# Recognizing a strand edge on a PD(D/E)XK endonuclease domain

A protein surface that offers an exposed strand beside a helix poses two chemical problems at once. Backbone amides and carbonyls need partners in the right geometry, while side chains must fit a mixture of nonpolar and charged groups. Here a 63-residue minibinder meets such a site on a PD(D/E)XK endonuclease domain-containing protein from Acidobacteriota. All structures and binding effects described are computed predictions, not measurements.

Target sequence: MTNEGRDIKNHKKRGEWAELQFMARAAEHGLNVARPWGDSQRYDVGIEYKGRLLRVQVKCTIHKHPDGLAYVSTTRGHNGCGHYTRAQIDFLAVYIAPEDIWYIFPSSVSTTLQWSVYLRPHWKGHKYERYREAWHLLRGKKRRARDASAP

Starting binder: MKKKEILIEKYPDLEVYFFTDDDDNKPTSRFIVIKIIKKSESKKELAKIIEEGFDEAEKKLSS

Computed backbone of the complex, before any changes:
């Protein structure tokens, strides 16, 4: 019998917990879920749908901005890694744990984000509102998943 | 781009696959993929099924 994920304070366990939450929510939306096998990879999880596999980086935030309007999440990997490229991931998923809300960013958008992203889940006019709970993007809209700026 | 999918195990609630993606522009990617069959009513139940599915797959592939 496994213990509950009660040790949220441990950063490694929080990251693994967030990945599991992502996969569970994706499954609710009819997506198949995947984990990397083998050596270290530059992405946390995968999504499979109709034979297409997408690589997803998962971020979790509990940090509400002092102004009370936004939540703030980092967009980089740990240890100061830069933005992930389209060769490394297909999507960035950001979880606002206190709100139980996901933002789903295709890599074409996530690579334009600064080191942090501000998210306003209660404002319909928010710059990134279209990515709020955007699970449909993971179903393989080929034109959006394809890098139009590829060499 | 060559993708290969091999069924590892079939359970009543899910199927487990080993998936490889040989993209010319990327290192070969290897995944354990879980395809959920059961229409679960709760996120907690799905999380449990997913976690157990990966645990079982890792045991079979590691031994």
């Amino acid at each position: 019998m496994t213990n509950e994920g009660r040790d949220i304070k441990n950063h490694k366990k929080r990251g693994e917990w967030a990945e599991l939450q992502f996969m569970a929510r994706a499954a609710e939306h009819g997506l198949n879920v995947a984990r990397p096998w083998g050596d270290s990879q530059r992405y946390d999880v995968g999504i499979e749908y109709k034979g297409r596999l997408l690589r997803v980086q998962v971020k979790c935030t509990i940090h509400k901005h002092p102004d009370g309007l936004a939540y703030v999440s980092t967009t980089r990997g740990h240890n100061g890694c830069g933005h992930y490229t389209r060769a490394q991931i297909d999507f960035l998923a950001v979880y606002i744990a206190p709100e139980d809300i996901w933002y789903i960013f295709p890599s074409s958008v996530s690579t334009t984000l600064q080191w942090s992203v501000y998210l306003r889940p209660h404002w319909k006019g928010h710059k990134y509102e279209r990515y709020r709970e955007a699970w449909h993007l993971l179903r393989g809209k080929k034109r959006r998943a394809r890098d139009a700026s590829a060499p | 781009m060559k993708k290969k999918e091999i069924l590892i195990e079939k359970y009543p609630d899910l199927e487990v696959y080993f998936f490889t993606d040989d993209d010319d522009n990327k290192p070969t990617s290897r995944f354990i993929v879980i395809k959920i069959i059961k229409k679960s009513e709760s996120k907690k139940e799905l999380a449990k099924i997913i976690e157990e599915g990966f645990d079982e797959a890792e045991k079979k592939l590691s031994s």

In the starting model, the binder's third strand forms backbone hydrogen bonds with the target's V33, R35 and W37, while its helix lies across the target's L20, M23, A24 and E28. Each design carries substitutions in the binder and is compared with the parent, the best design up to that point.

## The charged patch and the second strand

With F to L at position 18 and K to R at position 43, the first design scores above the starting binder. The smaller L18 only grazes the target's W37, against which the phenylalanine packs. R43 keeps the lysine's salt bridge to the target's D100 and adds one to E28, though it remains near the positive R25. A broad guanidinium group may suit two carboxylates, but neither substitution is tested alone. Both pass into the new parent.

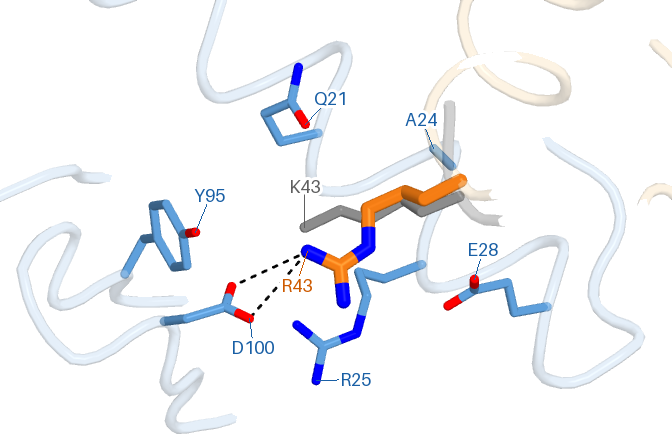
K to R at position 43 near the target's R25, E28 and D100, with the old side chain gray, the new one orange and target residues blue. These views use one predicted model apiece and draw its polar contacts as dashes; the discussion ignores those that don't recur across predictions.

Combining F to Y at position 19 with E to F at position 58 leaves the score about level, and the parent stands. Y19 gives up packing on the target's E48 and scarcely reaches L53. F58 lies against the target's R35 as well as W37, so a gain at one site may offset a loss at the other.

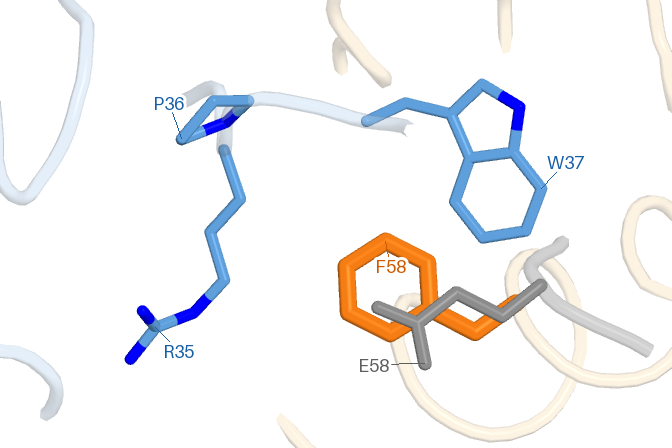
E to F at position 58, beside the target's R35, P36 and W37.

On its own, F to L at position 19 also ties with the parent and is not kept. The leucine likewise leaves the target's E48 and just brushes L53, while the binder's L46 gains contact with the target's A24. An aromatic ring at 19 appears dispensable in this background.

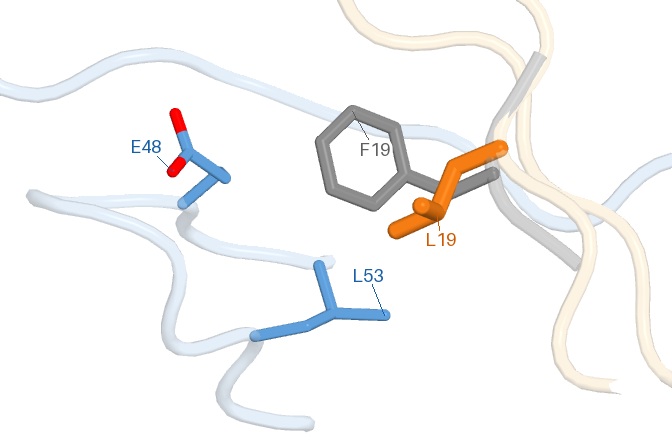
F to L at position 19, with the target's E48 and L53.

## The third strand and the helix alongside

Substituting F to W at position 31 gives a design that scores above the parent. The phenylalanine packs against the target's R35, P36, L53 and R55; tryptophan keeps these and extends to A34, Y43, V45 and G46. The larger indole probably covers this mostly nonpolar surface more completely. As the only substitution, it accounts for the improvement, and it is carried forward.

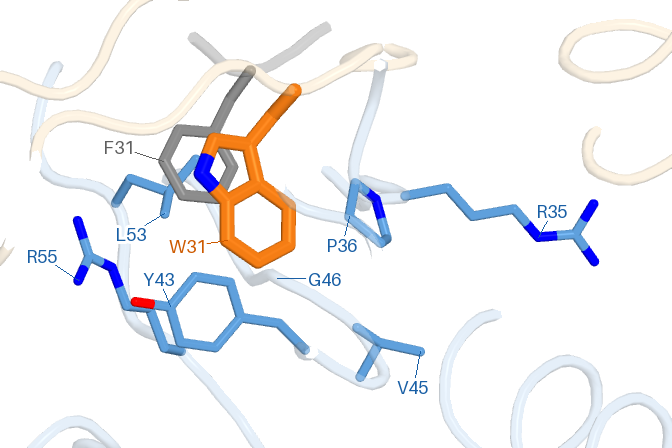
F to W at position 31, among the target's P36, Y43, V45, G46 and L53.

R to K at position 30, together with F to M at position 54, makes no appreciable difference, so neither is adopted. K30 preserves the hydrogen bonds to the target's W37 and S40, as expected of bonds involving backbone, and adds packing on W37. M54 loses the target's M23 but still covers V33, A34 and R35.

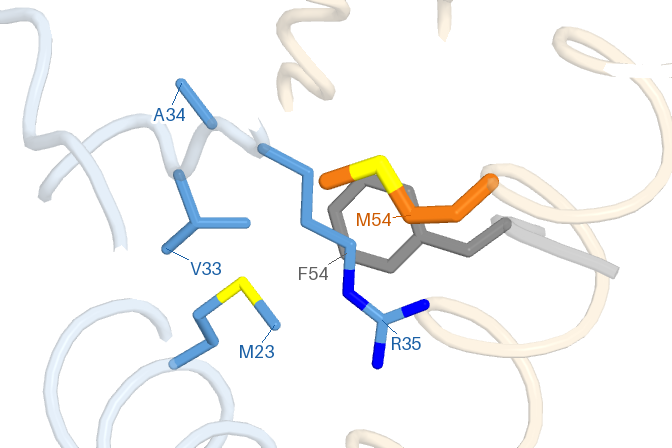
F to M at position 54, against the target's M23, V33, A34 and R35.

Pairing K to N at position 35 with F to M at position 54 again scores alongside the parent, which is retained. The binder's N35 rests on the target's N32 just as the lysine does. M54 now keeps only the target's A34 and R35. Taken together, these two designs suggest that a flexible nonpolar chain can stand in for the ring at 54.

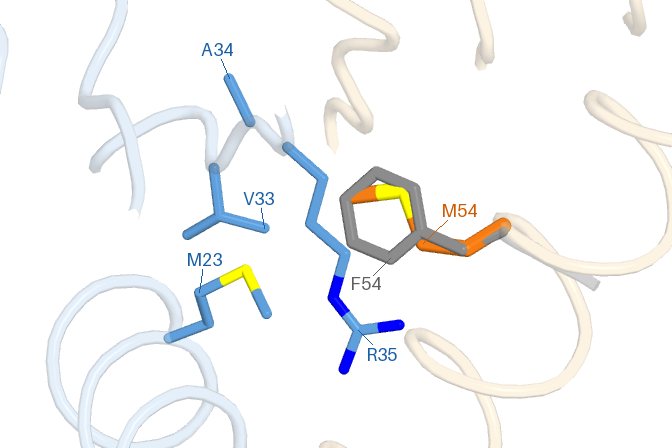
F to M at position 54 in this pairing, with the target's M23, V33, A34 and R35.

The score holds steady with I to V at position 36 and E to D at position 51, and both are set aside. Either residue at 36 makes only glancing contact with the target. D51 stays against the target's L20 and gains a salt bridge to R35, while the binder's I50 loses the target's M23. The added ion pair brings no net benefit, perhaps because it competes with water.

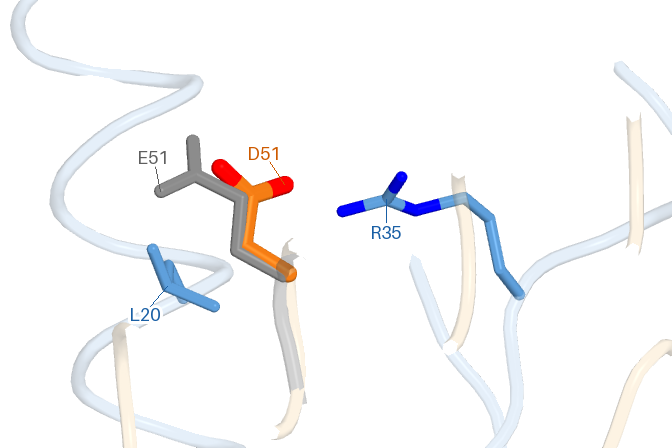
E to D at position 51, near the target's L20 and R35.

A design with I to K at position 34 scores far below the parent and is dropped. The isoleucine's backbone hydrogen-bonds to that of the target's V33, whereas the lysine barely meets N32 and V33. The binder's D21 and K26 also lose contacts with the target's R55. A branched, nonpolar side chain may hold the strand in its pairing geometry in a way that a flexible, charged one cannot.

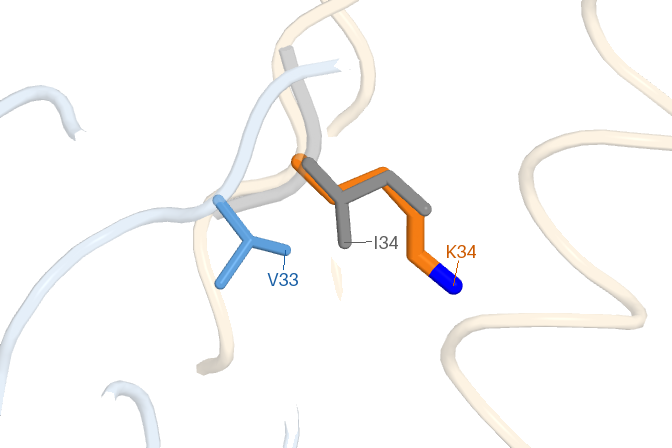
I to K at position 34, opposite the target's V33.

## The rim of the interface

Three substitutions, K to I at position 3, K to L at position 39 and S to N at position 62, yield a design that scores above the parent. Position 3 has no persistent target contact either way. L39 packs on the target's E28, where the lysine makes no lasting contact, and N62 hydrogen-bonds to the target's W37, which the serine only skims. The binder's Y17 also gains hydrogen bonds to the target's N32 and E48, although it does so in earlier tied designs too. The credit cannot be divided, and all three substitutions enter the parent.

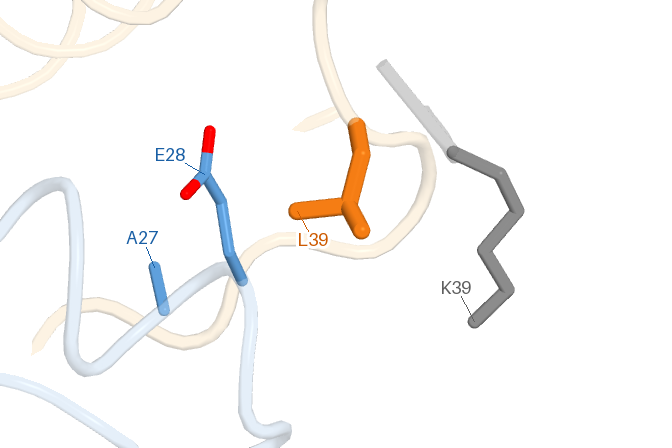
K to L at position 39, next to the target's A27 and E28.

## The paired strands and their neighbors

With P to D at position 27, I to L at position 32 and I to F at position 34, the design scores far below the parent and is discarded. D27 loses the proline's backbone hydrogen bond to the target's R55, and the binder's K26 loses its salt bridge to the target's D90. L32 and F34 keep their strand hydrogen bonds, so the contacts explain the size of the drop only partly. Losing a rigid proline and two strand-favoring isoleucines may leave this segment less well organized.

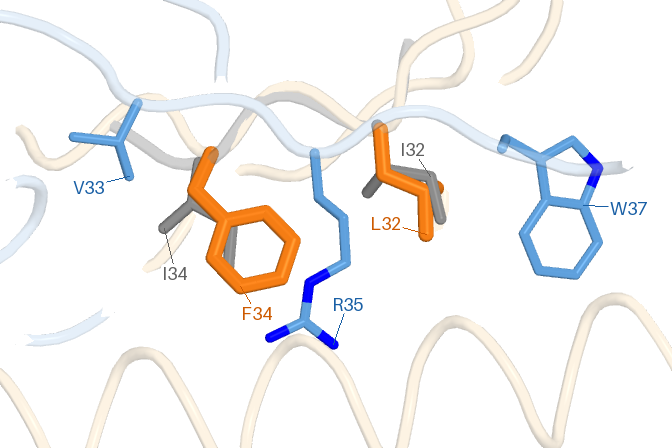
I to L at position 32 and I to F at position 34, along the target's V33, R35 and W37.

D to L at position 55 scores much like the parent and is not taken up. The leucine makes no stable target contact, and the target's R35 loses its salt bridges to both position 55 and the binder's E58. These ion pairs seem to contribute little to predicted binding.

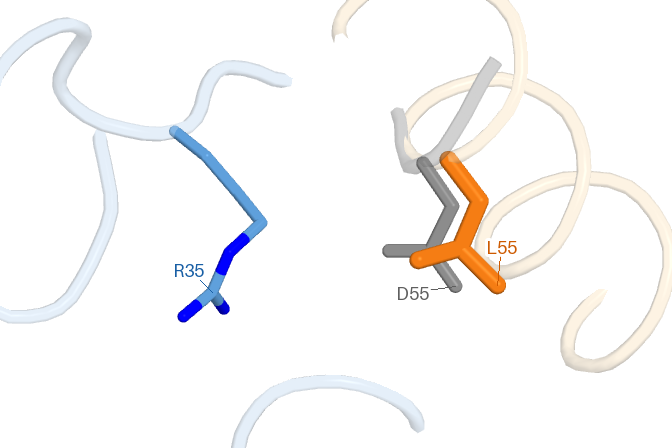
D to L at position 55, near the target's R35.

The design bearing Y to F at position 17, W to F at position 31 and I to E at position 49 scores below the parent, which stays. Without a hydroxyl, F17 cannot hydrogen-bond to the target's N32 and E48. F31 withdraws from the target's A34, V45, G46 and R55, and position 49 remains out of contact. The result agrees with the earlier advantage of tryptophan, though the other substitutions may contribute.

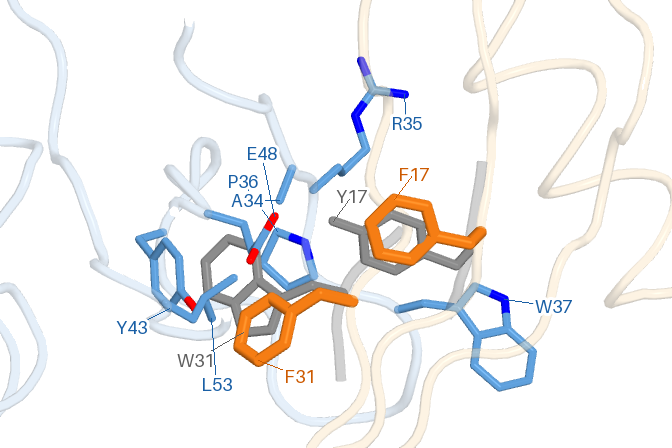
W to F at position 31 and Y to F at position 17, with the target's A34, P36, Y43, E48 and L53.

## The helical face and adjoining strand

F to L at position 19, I to Y at position 34 and F to E at position 54 together score far below the parent, and none is kept. L19 retains only the target's L53, but this substitution was tolerated earlier. Y34 keeps its backbone bond and adds packing on the target's V33 and R35. E54 abandons the target's M23, V33 and A34 and hardly touches R35. A carboxylate on that nonpolar patch is a plausible cause, as is another departure from isoleucine at 34.

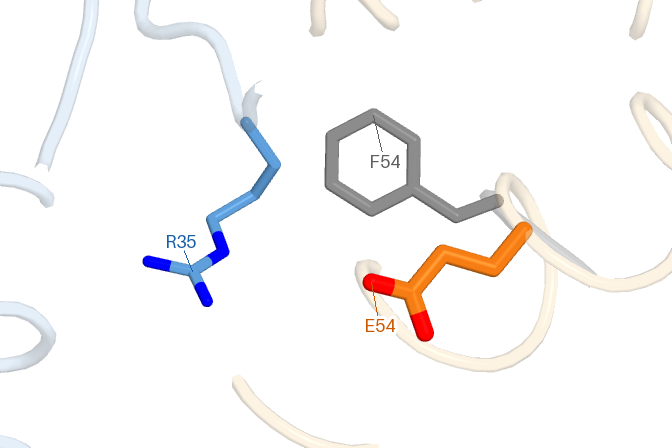
F to E at position 54 near the target's R35, with the old binder laid onto the new pose.

Introducing R to E at position 43, L to Y at position 46 and F to W at position 54 produces a design that scores below the parent and goes no further. E43 forms a salt bridge with the target's R25, but gives up D100 and sits near the like-charged E28. Y46 and W54 keep their predecessors' packing partners, while the binder's I50 loses the target's M23 and A24. Charge reversal or crowding by the larger rings could be responsible.

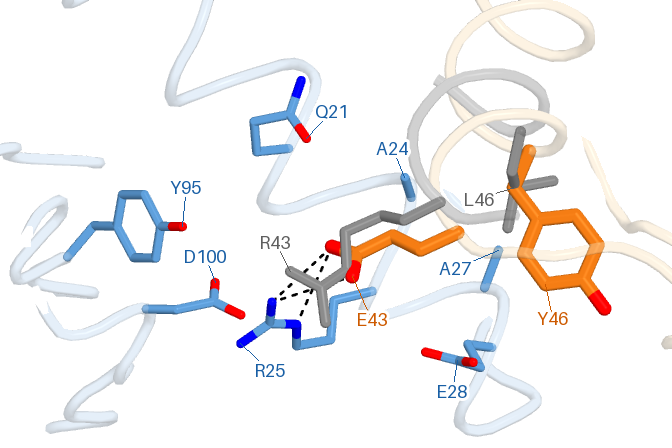
R to E at position 43 and L to Y at position 46, by the target's A24, R25, E28 and D100.

With I to D at position 32 and L to K at position 46, the score falls far below the parent's, and the design is rejected. No reliable bound arrangement is predicted. In the parent, I32 pairs with the target's R35 backbone and packs on W37, while L46 covers the target's A24 and E28. Placing charges at these packing sites is probably costly, and aspartate is also a poor strand former.

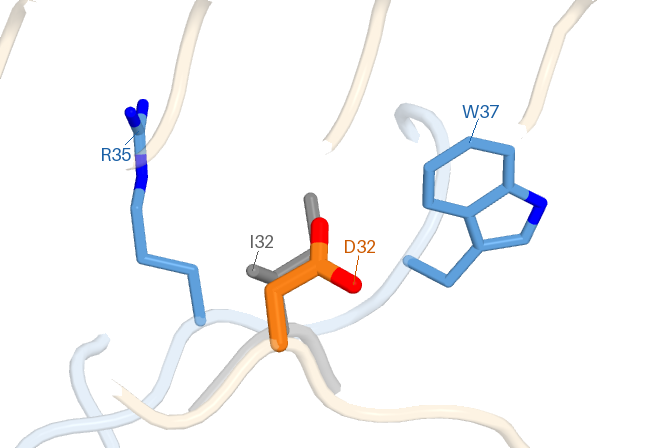
I to D at position 32, with the target's R35 and W37.

K to L at position 35, L to Y at position 46 and E to D at position 51 also score far below the parent, leaving it in place. The pose is too uncertain to assign new contacts. The original residues pack on the target's N32, on A24 and E28, and on L20, respectively. D51 and Y46 each appear in earlier designs with defined poses, so L35 or the combination may be responsible.

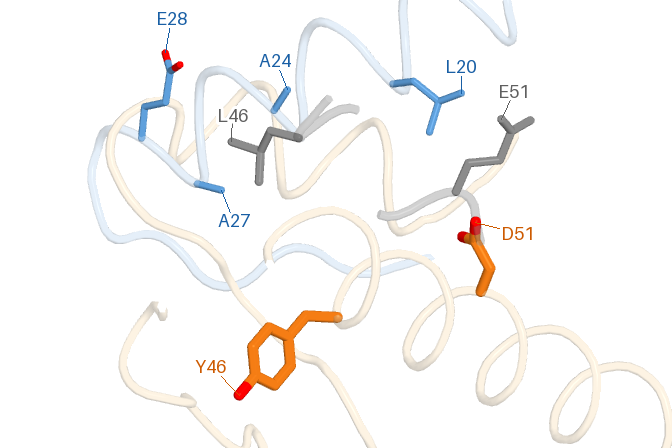
L to Y at position 46 and E to D at position 51 near the target's L20, A24 and E28, with the variant laid onto the earlier design's pose.

## What the site asks of a binder

The best design overall carries I3, L18, W31, L39, R43 and N62. It scores far above the starting binder, with a confidently predicted interface.

Final binder: MKIKEILIEKYPDLEVYLFTDDDDNKPTSRWIVIKIIKLSESRKELAKIIEEGFDEAEKKLNS

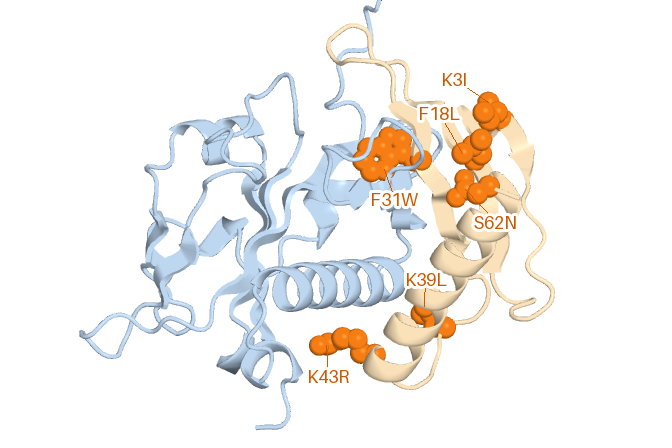
The final complex, with the target pale blue, the binder pale orange and side chains that differ from the start as orange spheres.

The predictions favor a binder strand paired with the target's V33, R35 and W37, with isoleucine at binder positions 32 and 34. The clearest single gain is tryptophan at 31, spanning the target's surface around P36, Y43, V45 and L53. On the binder's helix, they favor leucine at 46, nonpolar cover from I50 and phenylalanine or methionine at 54, and arginine at 43 near the target's D100. The binder's L39 and N62 may help at the rim, though their evidence comes from a combined change.

Binder positions 19, 30, 55 and 58 appear more forgiving, and salt bridges to the target's R35 add little predicted benefit. The changes to avoid are lysine at 34 and, on less direct evidence, aromatic rings at 34, tyrosine at 46, an acid at 43, and charges at the packing positions 32, 46 and 54.